Q: The target, a DUF4833 domain-containing protein from Flavobacterium, has a glutamate set among the hydrophobic side chains of its strands. How does a nanobody meet such a site?

Target: MAQKDCNAYRNGKFKLVDAASKTTYLIERKGKLQTESIVGTSDKLDFIVNWIDDCTYSLTPTPKTQEFLKSDLVVYTKIIGINAKELVLVTYIKDVPNSEIEMKVQIID

Starting nanobody: QVQLQESGGGLVQAGGSLRLSCAASERIEGLLSMGWFRQGPGKEREFAAAIRLSGGSTYYADSVKGRFTISRDNDKNTVYLQMNSLKPDDTAVYYCAALVVDDPGLSPSGWYTLYWGQGTQVTVSS

A: Mostly through CDR3. Its S107 and S109 hydrogen-bond to that glutamate, the target's E36, while its P108, W111 and Y112 rest on nearby strand residues. Numbering runs sequentially along each chain, without an antibody scheme. All structures and outcomes here are computed, and none has been tested experimentally. Each step is compared with the parent, the best design so far.

Q: What happens with R52E/L114R?

A: It underperforms the parent in silico and is not carried forward. In CDR2, R52 hydrogen-bonds to the backbone of target N98 and E100; in CDR3, L114 leans on target L73. The variant has no reliable pose. An acid near a glutamate, or a charge against a leucine, could each be responsible.

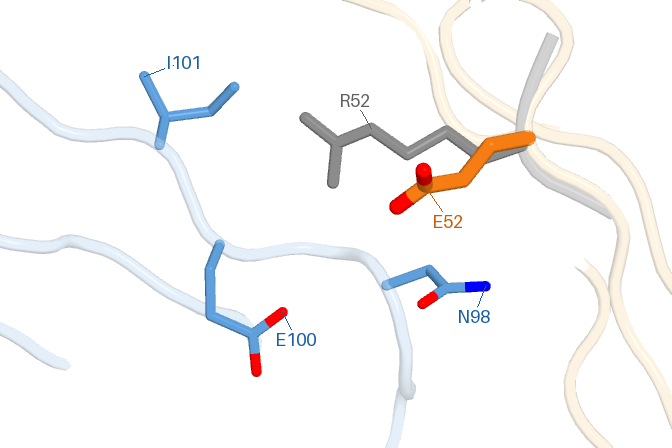
R52E, laid onto the parent's pose near N98, E100 and I101, with the old side chain gray, the new one orange and target residues blue. These views use one predicted model apiece and draw its polar contacts as dashes; some don't hold up in repeat predictions, and the text doesn't count them.

Q: And A50W/G110L?

A: The pair matches the parent in silico, so the parent stays. Both small residues only graze the target. Now W50 in CDR2 reaches target V96 and P97, and L110 in CDR3 reaches target L69. The binder's L32 loses its packing, however, and its D103 comes close to the like-charged target D18, which may offset the gains.

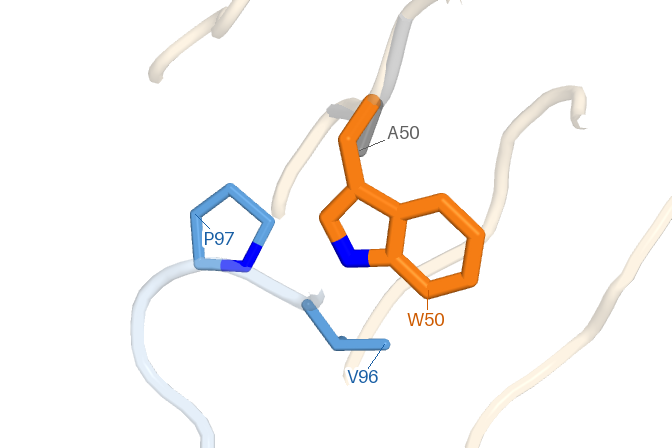
A50W with target V96 and P97, the old binder laid onto the new pose.

Q: How does L32G/L106Y fare?

A: It is level in silico and is set aside. Glycine gives up the CDR1 contacts with target S99 and I101, though the binder's neighboring L31 takes over at I101. In CDR3, Y106 keeps the leucine's contact with target F68 but loses I38. Neither leucine seems essential.

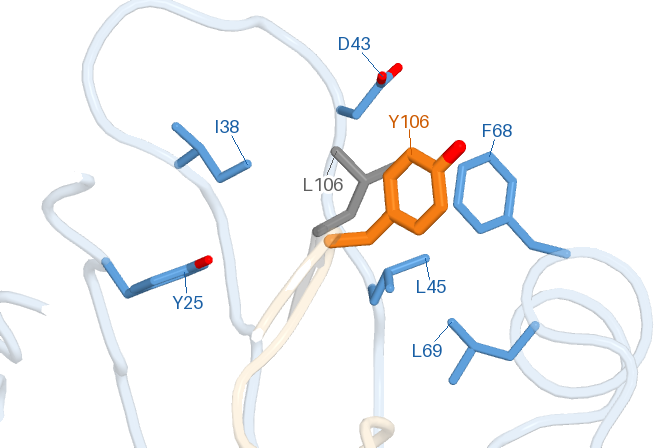
L106Y near target I38, L45, F68 and L69.

Q: What about Y112S?

A: This substitution underperforms in silico and is dropped. The CDR3 tyrosine lies against target V75, T91, I93 and I101 and hydrogen-bonds to T91 and the S99 backbone. With serine, the complex cannot be placed with confidence. Serine keeps a hydroxyl but has little reach or nonpolar surface, so it probably leaves this hydrophobic patch uncovered.

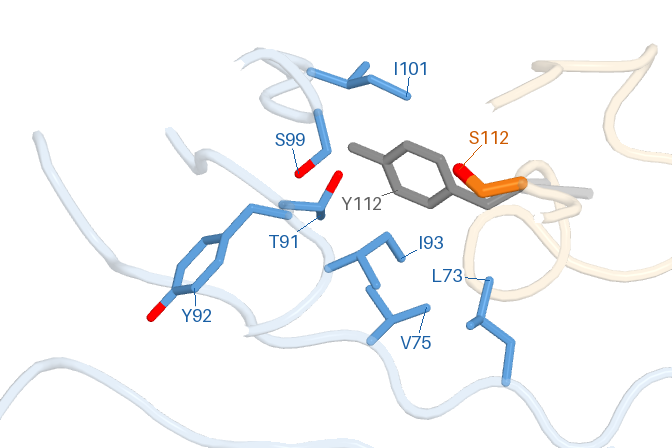
Y112S among target V75, T91, I93 and I101.

Q: What does V101L/S109R do?

A: It makes no real difference in silico, and the parent stands. Both positions are in CDR3. L101 touches target I101, as valine does. R109 trades serine's hydrogen bonds to target E36 for a salt bridge and meets target M103, while the binder's P104 and G105 lose hold of target Y25. The glutamate apparently accepts a charged partner, with some rearrangement of the loop.

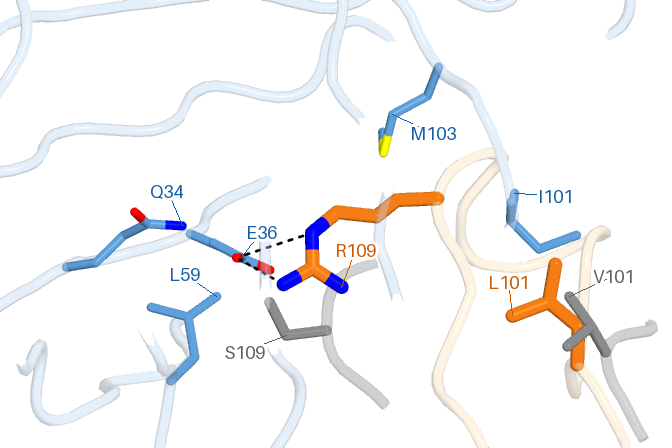
V101L/S109R near target E36, I101 and M103, the old binder laid onto the new pose.

Q: And D103R?

A: It outperforms the parent in silico by a wide margin and becomes the new parent. The CDR3 aspartate sits just within reach of target D18, acid facing acid. Arginine forms a salt bridge there, and the adjacent P104 shifts its packing from target Y25 to S21. Turning a likely repulsion into an attraction is the natural explanation.

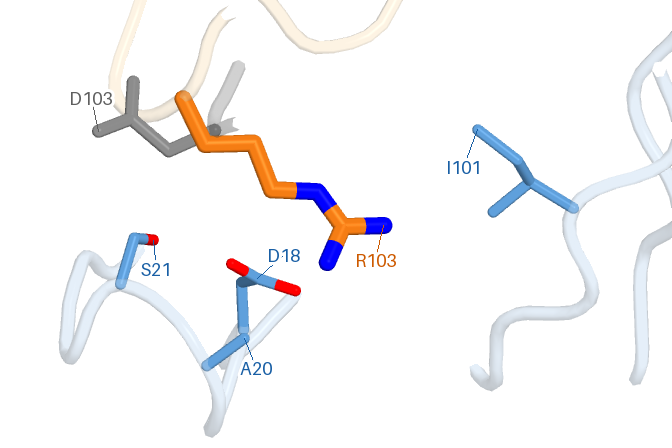
D103R beside target D18, A20 and S21.

Q: How does P104L/S109N compare?

A: The variant underperforms in silico, so it is discarded. L104 loses proline's contact with target S21. N109 keeps the backbone hydrogen bond to target E36 and packs against target F47, L59 and V75, but serine's side-chain bond is gone. A polar amide in those greasy surroundings may be costly, although the effects of the two substitutions cannot be separated.

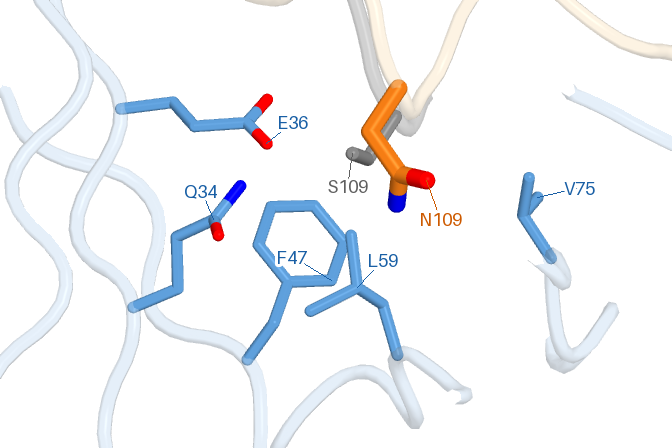
S109N near target E36, F47, L59 and V75.

Q: What follows from L114T?

A: Threonine underperforms in silico, and leucine stays. The shorter, more polar side chain makes no lasting contact where leucine rests on target L73. The binder's Y112 picks up L73, apparently without making up the loss. Together with the arginine variant, this suggests position 114 needs a nonpolar side chain of sufficient length.

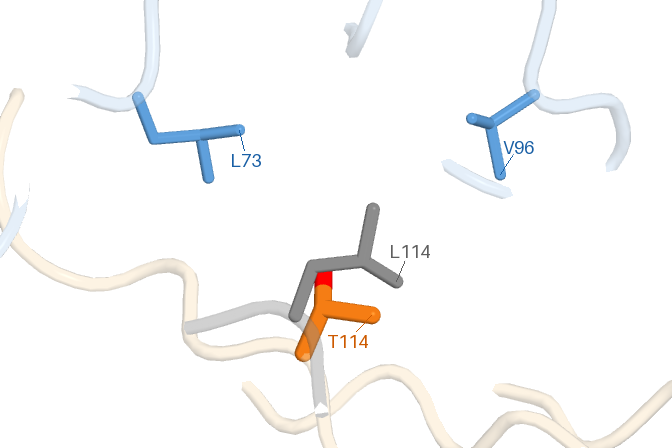
L114T near target L73 and V96.

Q: What about L106F/S107N?

A: In silico it underperforms badly and goes no further. F106 keeps leucine's contacts with target L45 and F68 and adds I38 and D43. N107 still lies against target E36 and L45 but lacks serine's hydrogen bond to E36. Since tyrosine is tolerated at 106, that missing bond is the likelier cause, though neither substitution is tried alone.

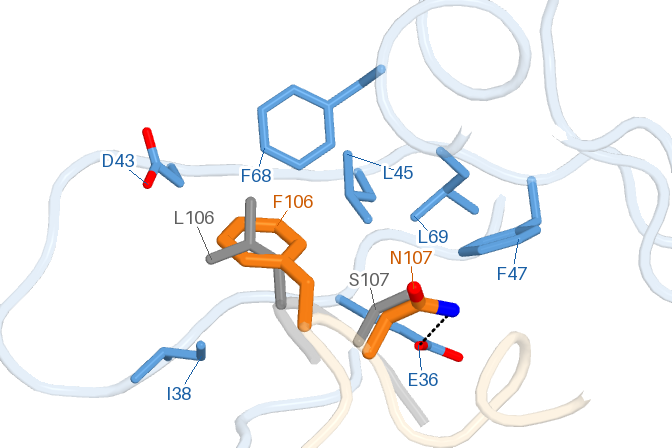
L106F/S107N near target E36, I38, D43, L45 and F68.

Q: And Y112L/T113Q?

A: This CDR3 pair outperforms the parent in silico and replaces it. L112 gives up tyrosine's hydrogen bonds but packs against target T91, Y92 and I101. Q113 hydrogen-bonds to target S71, whereas threonine only brushes L73. The binder's W111 also gains target L16 and I101. Either substitution could drive the gain, but hydrophobic bulk at 112 seems to suffice without those hydrogen bonds.

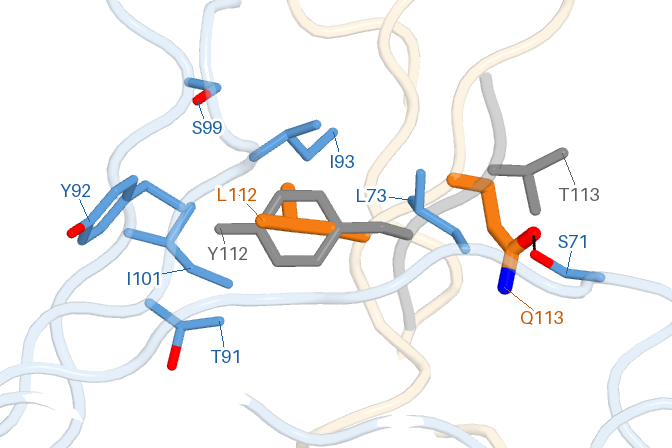
Y112L/T113Q near target S71, L73, T91, Y92 and I101.

Q: How does S109L/L112N turn out?

A: It underperforms heavily in silico, leaving the parent in place. No dependable pose emerges, so only the old contacts offer clues. Leucine at 109 cannot supply serine's side-chain hydrogen bond to target E36, and asparagine at 112 brings a polar group to the patch around target I101. Each plausibly mismatches its surroundings.

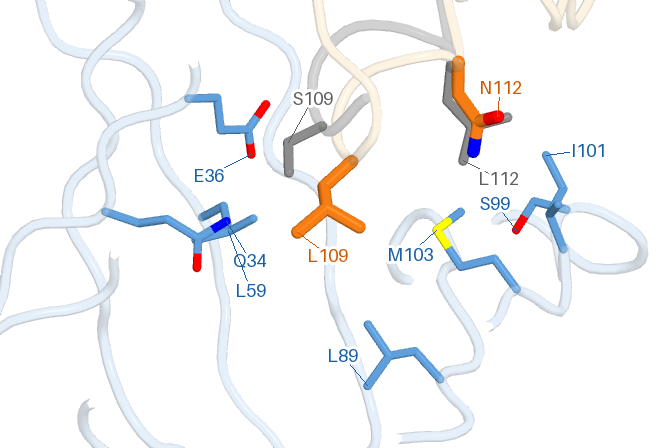
S109L/L112N near target E36, L59, L89 and I101.

Q: What does W111Y change?

A: Little: it ties with the parent in silico, and tryptophan is retained. The smaller ring in CDR3 still covers target Y25, I101 and M103, while losing L16 and D18. Those shared contacts may be the ones that matter, and either aromatic can supply them.

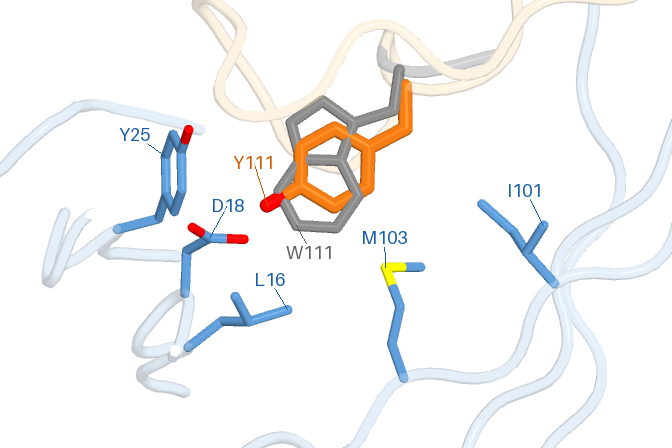
W111Y with target L16, D18, Y25, I101 and M103.

Q: And R103K?

A: Lysine performs on a par with arginine in silico, so the parent is unchanged. It makes the same salt bridge with target D18. This supports the idea that a positive charge on a long side chain matters more than arginine's particular shape.

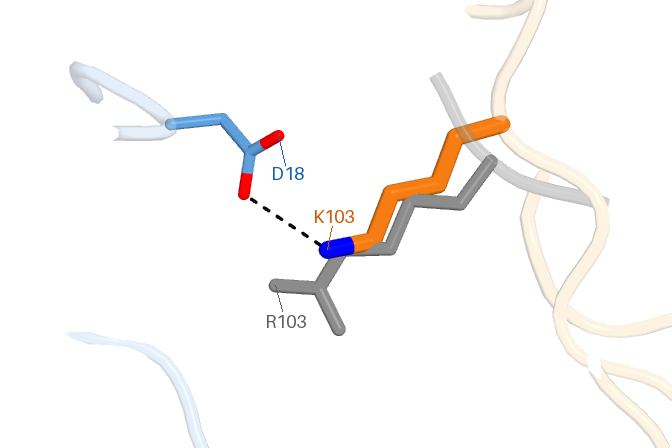
R103K beside target D18.

Q: What comes of L106T?

A: The result is even in silico, and the substitution is not adopted. Threonine leaves target L45 and F68 and touches L69 instead, while the binder's P104 and G105 lose their backbone hydrogen bonds to target Y25. The contacts do not explain why these losses cost so little.

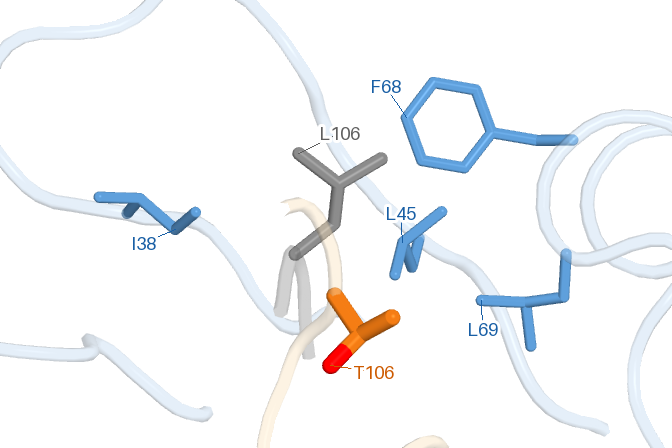
L106T near target I38, L45, F68 and L69.

Q: How about P104G/G105A?

A: It neither outperforms nor underperforms in silico, and the parent holds. G104 loses proline's packing on target S21 and its backbone bond to target Y25, but A105 keeps glycine's backbone bond to Y25. Proline therefore looks dispensable here, which hints that the earlier P104L/S109N result reflects the incoming residues more than its removal.

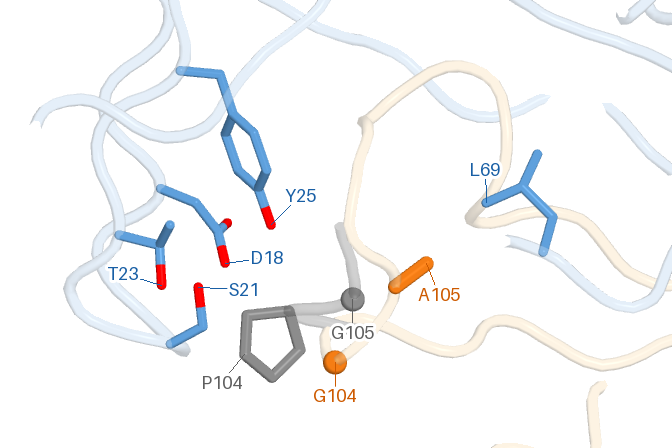
P104G/G105A near target S21, T23 and Y25.

Q: What happens with L32Y/L53W?

A: The pair outperforms in silico and is carried forward as the parent. In CDR1, position 32 goes from skimming target I101 to skimming target N98 and E100. In CDR2, neither leucine nor tryptophan at 53 contacts the target consistently. Elsewhere, the binder's V101 regains target I101, its L112 gains target V75, and its R52 loses a bond to the target N98 backbone. Direct contacts do not explain the improvement; the aromatics might act by shaping the loops.

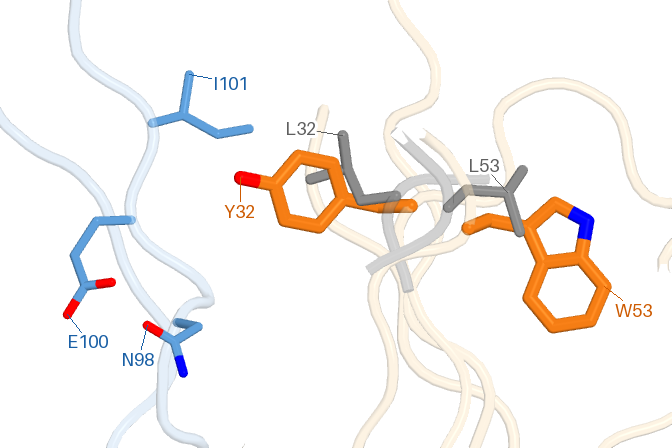
L32Y/L53W with target N98, E100 and I101.

Q: And L106P?

A: It keeps pace with the parent in silico and is not taken up. Proline preserves leucine's contacts with target L45 and F68 and adds L69, while the binder's S107 shifts some packing from target E36 to target F47. This helical edge of the site appears to accept quite different shapes.

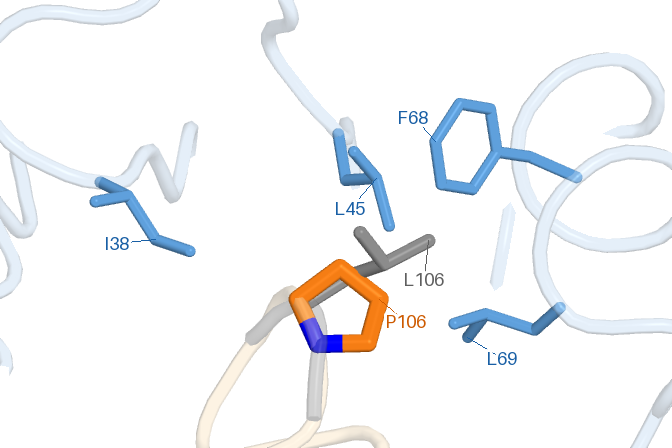
L106P near target L45, F68 and L69.

Q: What does G105A/L106P give?

A: A design that underperforms in silico and is dropped. A105 retains the backbone bond to target Y25, and P106 still meets target L45 and F68, though the binder's L112 loses target V75. These small changes offer no clear explanation. Each substitution appears in an earlier neutral step, so replacing flexible glycine directly before a proline may strain the loop.

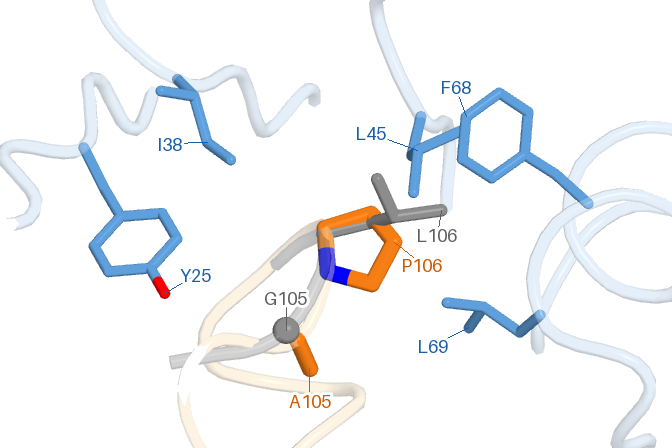
G105A/L106P near target Y25, L45 and F68.

Q: Which design is best overall?

A: The one carrying L32Y/L53W/D103R/Y112L/T113Q. It far outperforms the start in silico, and its interface is predicted with confidence.

Final nanobody: QVQLQESGGGLVQAGGSLRLSCAASERIEGLYSMGWFRQGPGKEREFAAAIRWSGGSTYYADSVKGRFTISRDNDKNTVYLQMNSLKPDDTAVYYCAALVVDRPGLSPSGWLQLYWGQGTQVTVSS

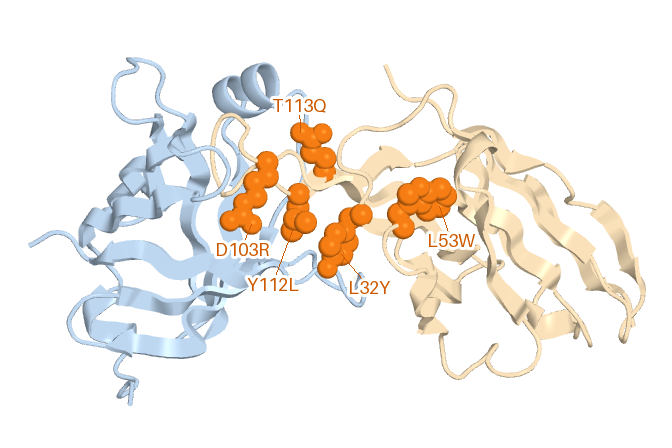
The whole final complex, with the target pale blue, the binder pale orange and side chains that differ from the start as orange spheres.

Q: What does this target want from a binder?

A: The predictions favor a CDR3 that pairs with the target's acids and covers the hydrophobic surface around them. Binder position 103 should be arginine or lysine, facing target D18. Target E36 is well served by serines at 107 and 109, with arginine tolerated at 109. The binder's P108, never varied, and an aromatic at 111 cover target Y25 and M103. Position 112 needs hydrophobic bulk against target T91 and I101, and 114 favors leucine against target L73.

Q113, Y32 and W53 accompany gains, though none is isolated, and position 106 is fairly permissive. The predictions argue against an acid at 103, small polar residues at 112 or 114, side chains at 107 or 109 that give up pairing with target E36, and alanine at 105 combined with proline at 106.